# Nanobody design notebook: DUF1062 domain-containing protein

The target was a DUF1062 domain-containing protein from the Terrabacteria group.

Target sequence: MAFANPKNSIRRCKLSYTNRDENSNTPNESFKVIRKCSVCGKKSIFVNSNKFRVNANGNRIDIWLIYQCRKCKHTYNLTIYERLKKDTLSLELYTSFMENDETLAREYGTDKSIFVKNKAVIDMSSKGGR

Starting nanobody, numbered sequentially from its first residue: QVQLVESGGGLVQPGGSLRLSCAASGFTLMYRHNYWVRQAPGKGPEWLSHMGLNPSDIKYTDSVKGRFTISRDNAKNTLYLQMNSLKPDDTAVYYCVARRVLRPSLEYWGQGTQVTVSS

The predicted pose of the binder on its target:
């Protein structure tokens, strides 16, 4: 196989439903997360800080999107990549993570997949994205 | 709103060339893996080409290798497929796909553009 297609065996012939979920007029504000803040000692709202944490160790990198308690600024880091081979990213994209590119951070913050991946509870009373 | 719009399809003779375009809006193509996929009537989808998060990470399926070229213009947020030496077997609807490889993965698909190769 020349390239990976991890979902090819379950994909239907008709592709009509992939764009419909993303064509709504939802706000373009990042999702907020509800969780117990270990510093505040109670359920709190965590918001997108628009900052990444990037650790490089040899040829592997880890990347998180940093969420912060709205009240006390205690952090909750959402995993983006874990043990990613460094050359998987272009220099341009790696630099965007390192420099906390705001567009990049907001695109993750409005992407439900990272909250599901991290088992994070989205605050449905105030959706984070448009 | 998120949208992918393919264009550039049409009728072409065997041996001819076409350039497909896929314009993205509402999100940034270079932050995602990009693919071209085609589907002929009554057949399953065929994933033709892949551009990874590093644009030098390009792969093709054997049936199009050497004939098709994937490229992207980041300033225009547009993906391209240059198709040369077209054959009747290339007749299909062509889709672009933008995918973030996270678990679970979110995929955006275009509506498709028809390519017909016949005498």
């Amino acid at each position: 196989m020349a390239f990976a297609n991890p979902k090819n065996s379950i994909r239907r012939c008709k592709l009509s439903y992939t764009n419909r979920d993303e064509n709504s007029n939802t706000p373009n504000e990042s999702f907020k997360v509800i969780r117990k803040c270990s510093v505040c000692g109670k359920k709190s709202i965590f918001v997108n800080s628009n900052k990444f944490r990037v650790n490089a160790n040899g040829n592997r990198i880890d990347i998180w999107l940093i969420y912060q308690c709205r009240k006390c600024k205690h952090t909750y880091n959402l995993t983006i990549y874990e043990r990613l081979k460094k050359d998987t990213l272009s220099l341009e994209l790696y630099t965007s993570f390192m420099e906390n590119d705001e567009t990049l951070a907001r695109e993750y913050g409005t992407d439900k997949s990272i909250f599901v991946k991290n088992k994070a509870v989205i605050d449905m009373s105030s959706k984070g994205g448009r | 709103q998120v949208q992918l719009v393919e264009s550039g399809g049409g009728l072409v003779q065997p041996g001819g060339s076409l350039r497909l375009s896929c314009a993205a809006s509402g999100f940034t193509l270079m932050y995602r893996h990009n693919y071209w996929v085609r589907q002929a009537p009554g057949k399953g989808p065929e994933w033709l080409s892949h551009m990874g998060l590093n644009p030098s990470d390009i792969k093709y399926t054997d049936s199009v290798k050497g004939r098709f070229t994937i490229s992207r213009d980041n300033a225009k947020n547009t993906l391209y497929l240059q198709m040369n030496s077209l054959k009747p077997d290339d007749t299909a609807v062509y889709y672009c796909v933008a995918r973030r490889v996270l678990r679970p993965s979110l995929e955006y698909w275009g509506q498709g553009t028809q390519v017909t190769v016949s005498s």

Every structure and every change in binding described here was computed by a model; none was measured.

## M30I and L102F

Affinity after M30I and L102F was predicted to stand far below that of the parent sequence, which was kept. In the parent, Met30 in CDR1 touched target Glu92, while Leu102 in CDR3 sat among target Ile80, Tyr108, Ile114 and Lys117. The model could not settle how the variant would sit. Phenylalanine may be too bulky for the space leucine filled, but the round does not separate the two replacements.

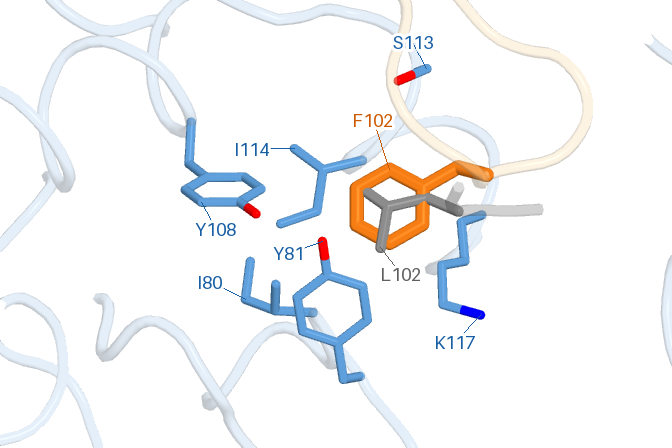
Close-up of L102F, with the old side chain in gray, the new one in orange and target residues, including Ile80, Tyr108 and Ile114, in blue. The close-ups each come from a single predicted structure, whose polar contacts are dashed; some don't hold up in repeat predictions, and the text doesn't count them.

## N54H and P104V

Swapped into the parent sequence, N54H and P104V together were predicted to impair binding, and neither was kept. Asn54 in CDR2 had hydrogen-bonded through its side chain to the backbone of target Asp87, paired backbone to backbone with target Thr88, and touched target Leu89 and Ser90. Pro104 in CDR3 had rested on target Val116. No reliable arrangement emerged for the variant. The larger histidine ring may not have fitted where asparagine did.

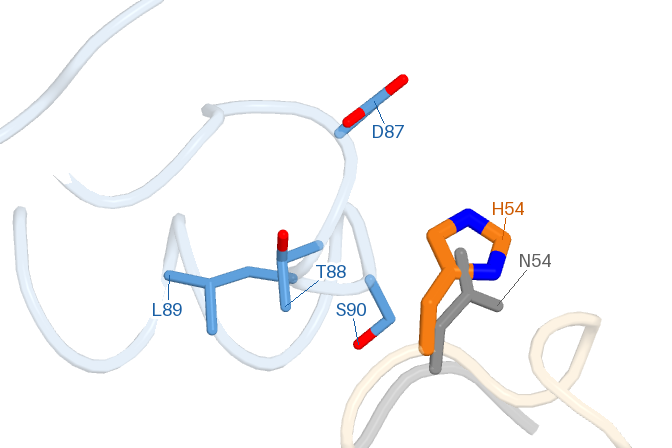
Close-up of N54H beside target Asp87, Thr88, Leu89 and Ser90.

## Y35P and L53Q

The pair Y35P and L53Q appeared strongly detrimental to binding in the model, so the parent sequence stood. Tyr35 in CDR1 had no steady contact with the target, but Leu53 in CDR2 lay against target Leu89 and Leu93. Glutamine is polar and probably suits those two leucines less well. Proline restricts the backbone and could have done harm of its own; with the variant's pose unresolved, the shares stay unknown.

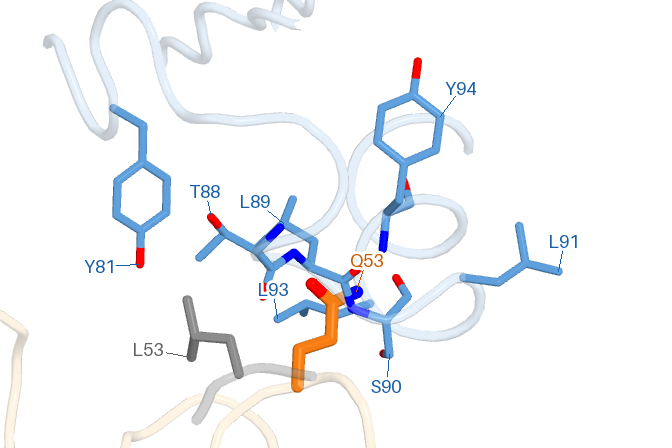
Close-up of L53Q, laid onto the earlier design's pose, near target Leu89, Leu93 and Tyr81.

## L53T and E107N

For L53T with E107N, predicted binding to the target was much lower, and the parent sequence was retained. Leu53 again gave up its place against target Leu89 and Leu93, this time to a shorter, more polar threonine, which probably fills less of that nonpolar surface. The binder's Glu107, in CDR3, had made no steady contact. The model again gave no dependable placement for the variant.

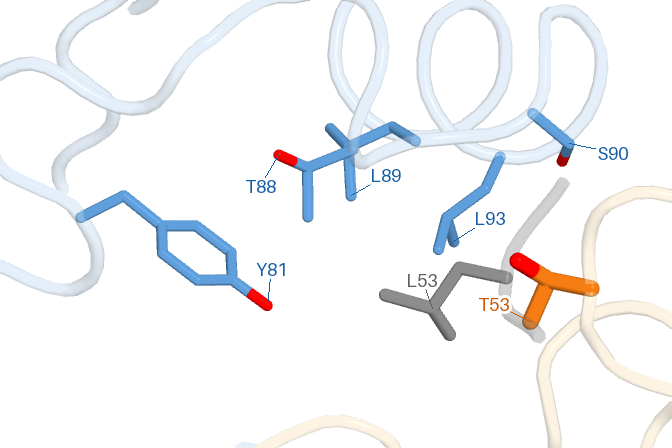
Close-up of L53T near target Thr88, Leu89 and Leu93.

## R100F

Against the parent sequence, R100F likely won on binding, by the model's estimate, and it was carried forward. Arg100 in CDR3 had formed a salt bridge with target Asp111 and had both touched and hydrogen-bonded to target Tyr108. Phe100 gave up the charge and the hydrogen bond but still lay against both residues. Elsewhere, the binder's Arg32 gained a salt bridge with target Glu107, and Leu53 reached target Tyr81. An aromatic side chain probably suits the tyrosine well enough to offset the lost polar contacts.

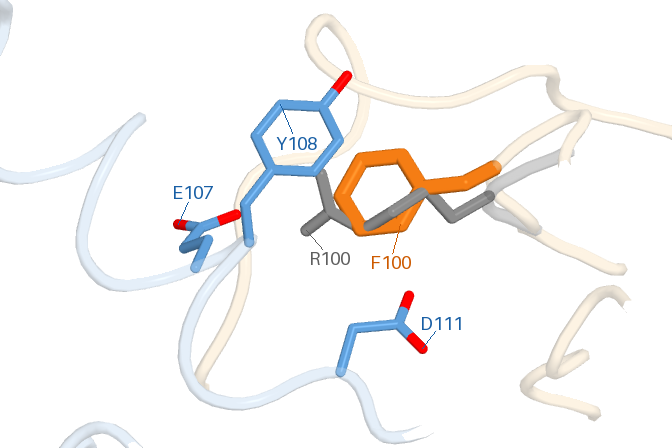
Close-up of R100F beside target Glu107, Tyr108 and Asp111.

## Y31F and L102I

As a result of Y31F and L102I, predicted affinity held about level, so the parent sequence was left unchanged. Tyr31 in CDR1 had touched target Leu93, Thr103, Leu104 and Glu107 and hydrogen-bonded to target Asp101. Phenylalanine kept the four contacts and lost the hydrogen bond. Leu102 had no steady contact in this parent, whereas Ile102 met target Ile114 and Lys117 as the pose shifted. The new nonpolar contact may have made up for the missing hydrogen bond.

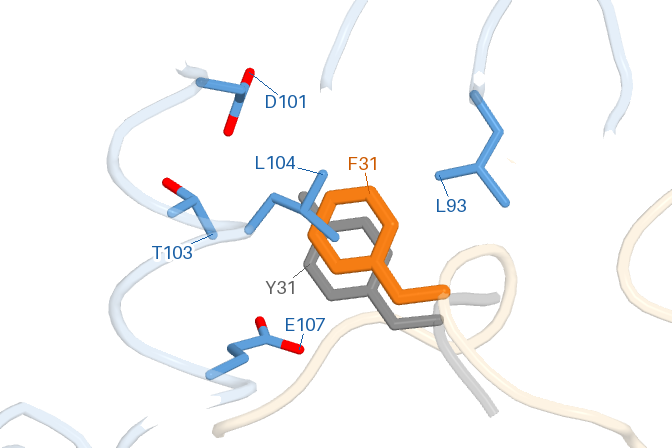
Close-up of Y31F among target Leu93, Asp101, Thr103, Leu104 and Glu107.

## L53F and Y108H

Affinity after L53F and Y108H was predicted to stand far below that of the parent sequence, which was kept. Leu53 now had target Tyr81, Leu89 and Leu93 around it; the binder's Tyr108, in CDR3, had no steady contact. Phenylalanine is nonpolar too, so greasiness alone did not rescue the pair. Its larger ring may not fit, though the model's uncertain pose leaves that open.

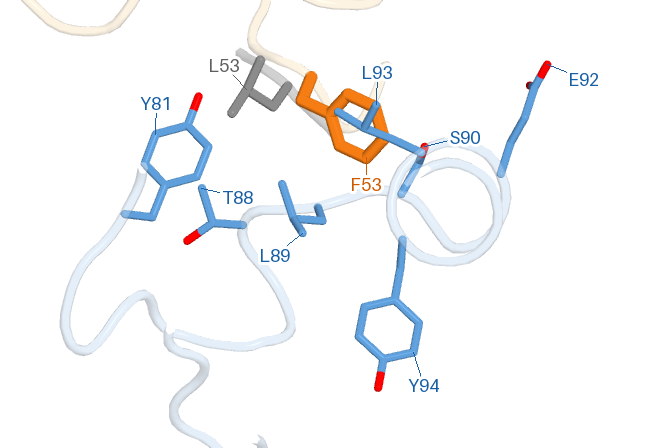
Close-up of L53F, laid onto the earlier design's pose, near target Tyr81, Leu89 and Leu93.

## T28I and V101I

Swapped into the parent sequence, T28I and V101I were predicted to impair binding, and they were dropped. Thr28 in CDR1 had bonded to target Glu107 through both its backbone and its side chain; Ile28 kept only the backbone bond, since its side chain cannot hydrogen-bond. Position 101 in CDR3 had no steady contact before or after. The pose also shifted, and Asn54 lost its contact with target Ser90. The lost side-chain bond is a plausible part of the cause.

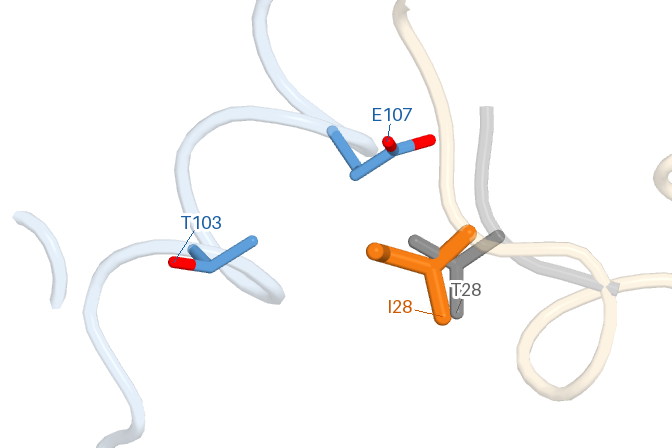
Close-up of T28I beside target Thr103 and Glu107.

## Y31N and L53Y

The replacements Y31N and L53Y appeared strongly detrimental to predicted binding, and the parent sequence remained. Tyr31 had its four contacts and the hydrogen bond to target Asp101; Leu53 had target Tyr81, Leu89 and Leu93. Asparagine has no aromatic ring to cover target Leu93 and Leu104, which may have hurt, while tyrosine is much larger than leucine. With no trustworthy pose, neither can be singled out.

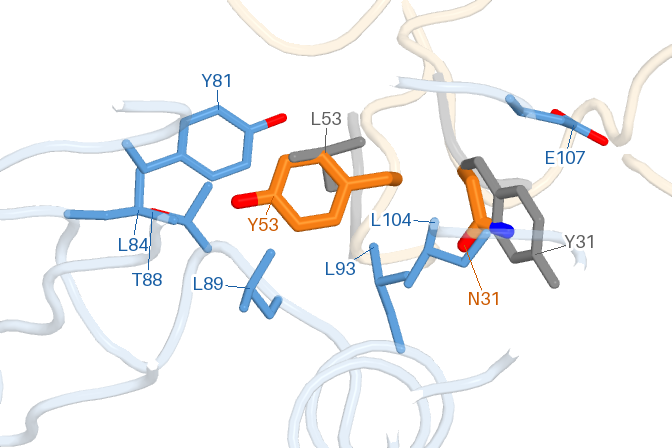
Close-up of Y31N and L53Y, laid onto the earlier design's pose, near target Leu89, Leu93, Leu104 and Glu107.

## L53M and Y108S

For L53M with Y108S, predicted binding was much lower, and the parent sequence stayed in place. Methionine is nonpolar and not far from leucine in size, so the loss is hard to explain from Leu53's contacts with target Tyr81, Leu89 and Leu93. The binder's Tyr108 still had no steady contact to lose. The variant's pose was unresolved, and the contacts do not account for the result.

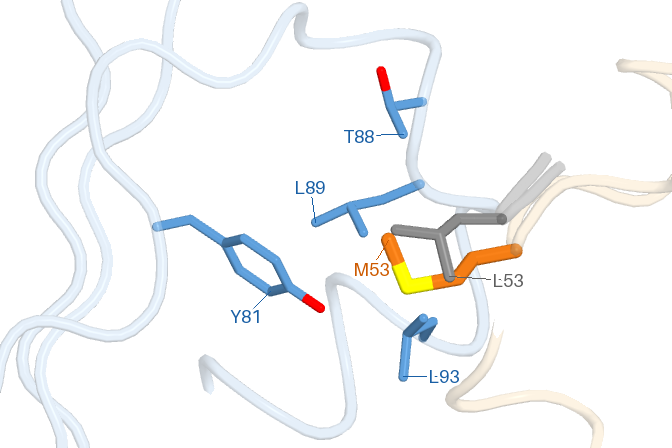
Close-up of L53M near target Tyr81, Thr88, Leu89 and Leu93.

## G26N and M30R

Against the parent sequence, G26N and M30R together likely won on binding, as modelled, and both were carried forward. Position 26 in CDR1 touched nothing steadily before or after. Met30 had only rested against target Glu92; Arg30 stayed there and added a salt bridge, a natural match of opposite charges and the likelier source of the gain. In CDR3, Leu102 reached target Ser113 and the backbone of Leu106 hydrogen-bonded to it, while Leu53 lost target Tyr81.

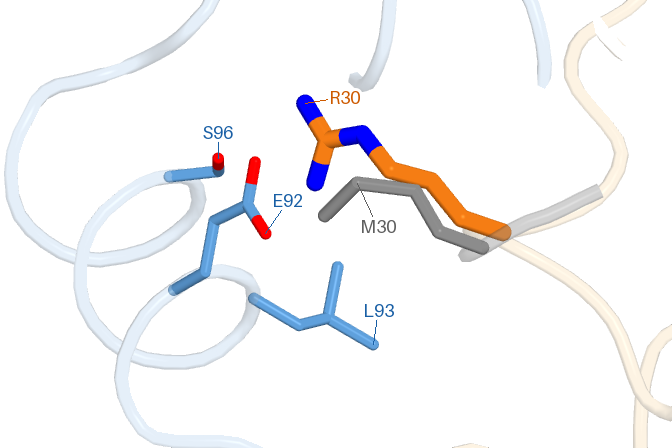
Close-up of M30R beside target Glu92, Leu93 and Ser96.

## Y31V and N54Y

As a result of Y31V and N54Y, predicted affinity decreased greatly, and the parent sequence was kept. Both positions had been well engaged: Tyr31 with target Leu93, Asp101, Thr103, Leu104 and Glu107, and Asn54 with target Asp87, Thr88, Leu89 and Ser90. Valine is smaller and lacks the ring, and tyrosine is far bulkier than asparagine. Either could have disturbed the fit, but the model settled on no pose that would tell them apart.

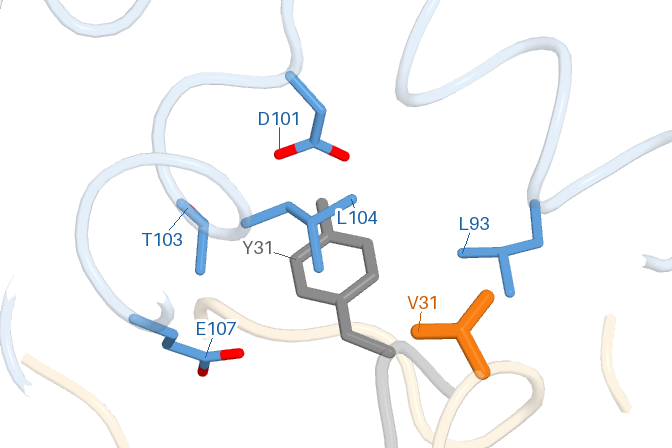
Close-up of Y31V among target Leu93, Asp101, Thr103, Leu104 and Glu107.

## N26R and L53Y

Affinity after N26R and L53Y was predicted to stand far below that of the parent sequence, which was retained. Asn26 had no steady contact, while Leu53 lay against target Thr88, Leu89 and Leu93. Tyrosine's size is again a possible reason, though the added charge at position 26 cannot be excluded and the pose was not resolved.

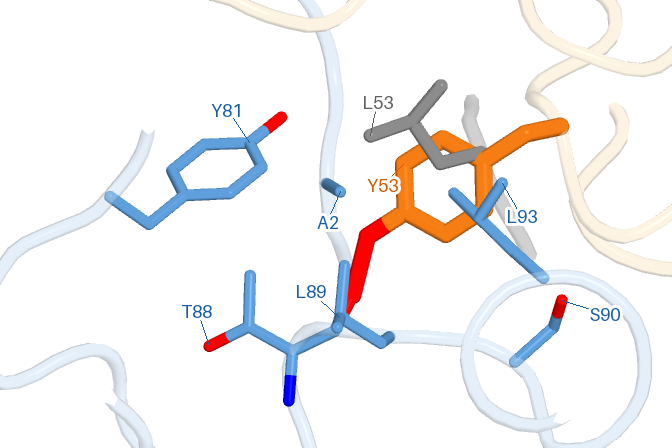
Close-up of L53Y near target Tyr81, Thr88, Leu89 and Leu93.

## P55A and R103L

Swapped into the parent sequence, P55A and R103L were predicted to impair binding severely, and neither was kept. Both positions were marginal: Pro55 in CDR2 only grazed target Ser90, and Arg103 in CDR3 only grazed target Lys117. Ala55 made no steady contact, and Leu103 grazed target Ser113 instead. The wider shift cost more, as Phe100 lost target Glu107, Leu102 lost target Ser113 and Pro104 lost target Val116. Those losses may explain the drop, but not which replacement began it.

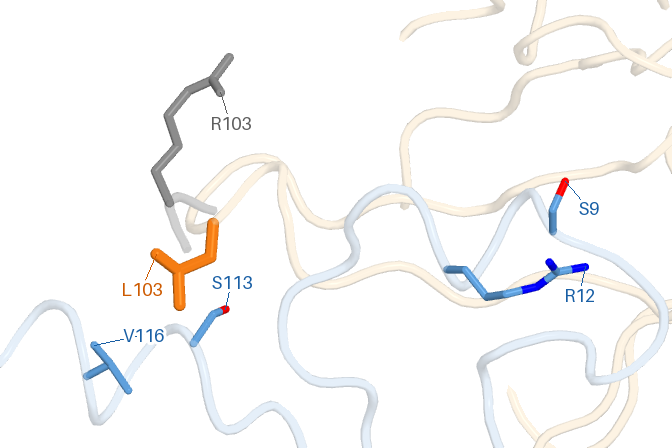
Close-up of R103L near target Ser9, Arg12, Ser113 and Val116.

## Y31L and Y35F

The pair Y31L and Y35F appeared strongly detrimental to predicted binding, leaving the parent sequence as it was. Leucine removed both the ring of Tyr31 and its hydrogen bond to target Asp101. Phenylalanine had earlier replaced Tyr31 without a predicted loss, so the missing ring may matter more than the missing hydroxyl. Tyr35, now touching target Ala4, also changed, and the variant had no clear pose.

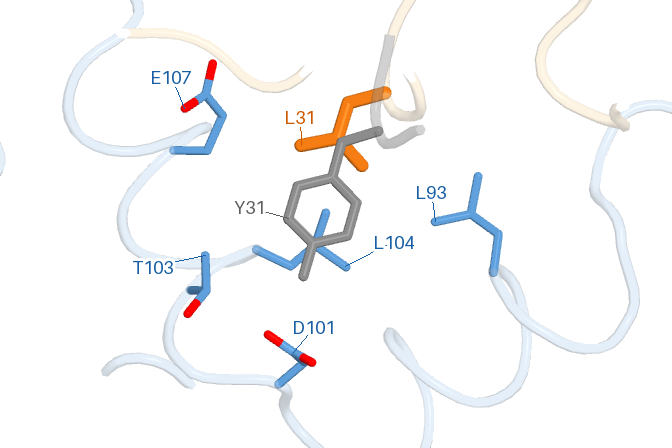
Close-up of Y31L among target Leu93, Asp101, Thr103, Leu104 and Glu107.

## L102K and R103Q

For L102K with R103Q, predicted binding was lower, and the parent sequence stood. Leu102 had lain against target Ile80, Ser113 and Ile114; Lys102 held none of them, and Gln103 lost the slight brush with target Lys117. The pose shifted, costing Pro104 its contact with target Val116 and Leu106 its backbone bond to target Ser113, though Leu53 regained target Tyr81. A charged lysine is probably a poor partner for the two isoleucines.

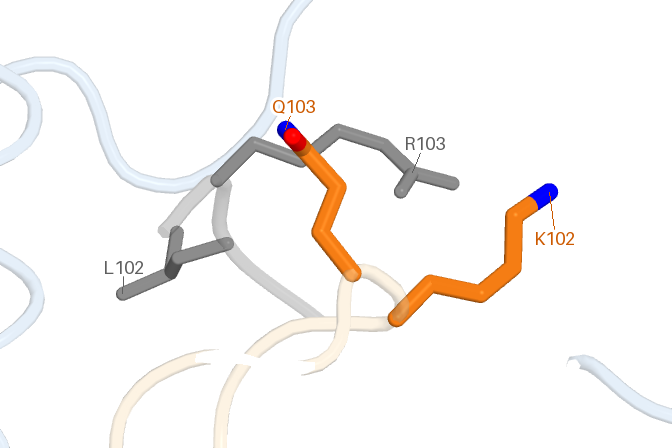
Close-up of L102K and R103Q, with the old binder laid onto the new pose and no target residue near enough to be drawn.

## L102D and E107Y

Against the parent sequence, L102D and E107Y likely tied on binding, in the model's view, and were not carried forward. Asp102 also lost target Ile80, Ser113 and Ile114, and the backbone bond from Leu106 to target Ser113 went too. Leu53 regained target Tyr81. Tyr107 kept the light touches of the binder's Glu107 on target Leu15, Ser16 and Tyr17 and added one on target Arg12. These small gains may have balanced the losses, but the contacts do not settle it.

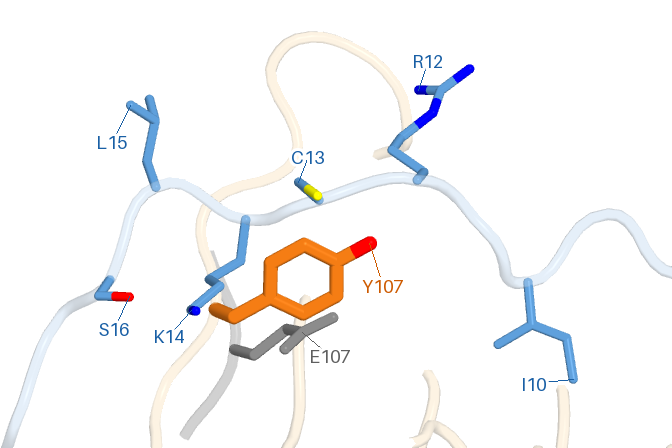
Close-up of E107Y near target Arg12, Leu15 and Ser16.

## Y31F and H50M

As a result of Y31F and H50M, predicted affinity increased, and both replacements were carried forward. Phe31 kept target Leu93, Thr103, Leu104 and Glu107 and again lost the bond to target Asp101. In CDR2, Met50 touched target Phe3, as His50 had; a nonpolar side chain probably suits that phenylalanine. With the shifted pose, Arg30 hydrogen-bonded to target Ser96, Leu102 met target Tyr108, and the binder's Tyr108 hydrogen-bonded to target Asp111. The gain belongs to the pair.

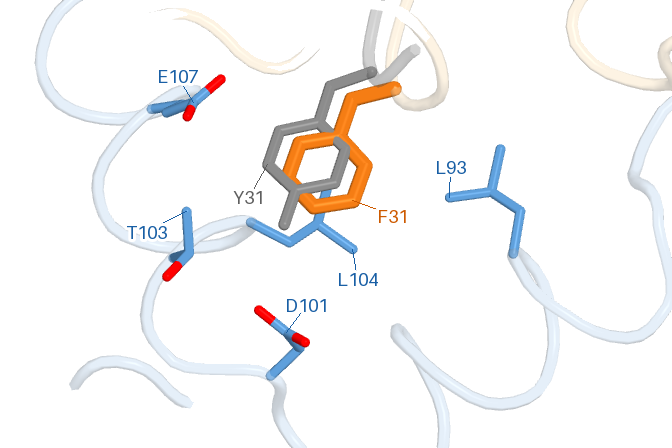
Close-up of Y31F among target Leu93, Asp101, Thr103, Leu104 and Glu107.

## The best design

The best design carried G26N, M30R, Y31F, H50M and R100F, and its predicted binding was far better than that of the starting nanobody.

Final sequence: QVQLVESGGGLVQPGGSLRLSCAASNFTLRFRHNYWVRQAPGKGPEWLSMMGLNPSDIKYTDSVKGRFTISRDNAKNTLYLQMNSLKPDDTAVYYCVARFVLRPSLEYWGQGTQVTVSS

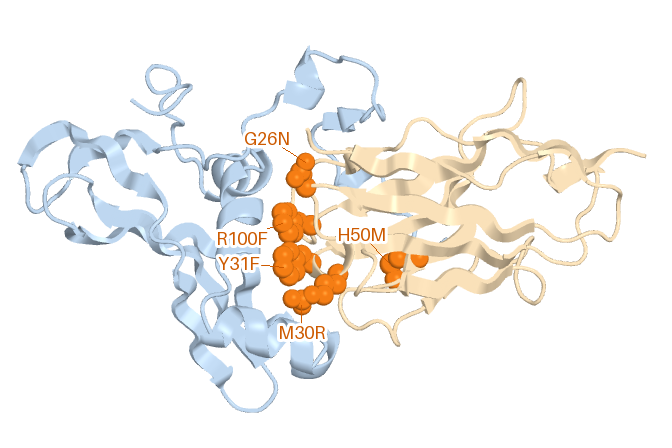
The whole final complex, with the target in pale blue, the binder in pale orange and the side chains that differ from the start as orange spheres.

## What this target wants from a binder

The predictions favor a CDR1 that answers the target's acidic residues. Arginine at 30 can pair with target Glu92, Arg32 with target Glu107, and Thr28 can bond to target Glu107. At position 31 they favor an aromatic ring: phenylalanine was tolerated, while asparagine, valine and leucine all came with large predicted losses, each alongside a second replacement.

In CDR2, leucine at 53 is best left alone. Polar, aromatic and even methionine replacements all fared much worse, though never tested singly. Asn54 also looks worth keeping for its bonds to target Asp87 and Thr88, and a nonpolar residue at 50 suits target Phe3.

In CDR3, phenylalanine at 100 is the clearest lesson, because it was tried alone: an aromatic ring against target Tyr108 was predicted to beat arginine's charge. Position 102 is less clear. Leucine fits the nonpolar patch around target Ile80 and Ile114, and isoleucine and aspartate came out level in pairs, but pairs containing phenylalanine or lysine lost. Pro55, Arg103 and Pro104 are best changed cautiously, since pairs that included them were predicted to weaken binding.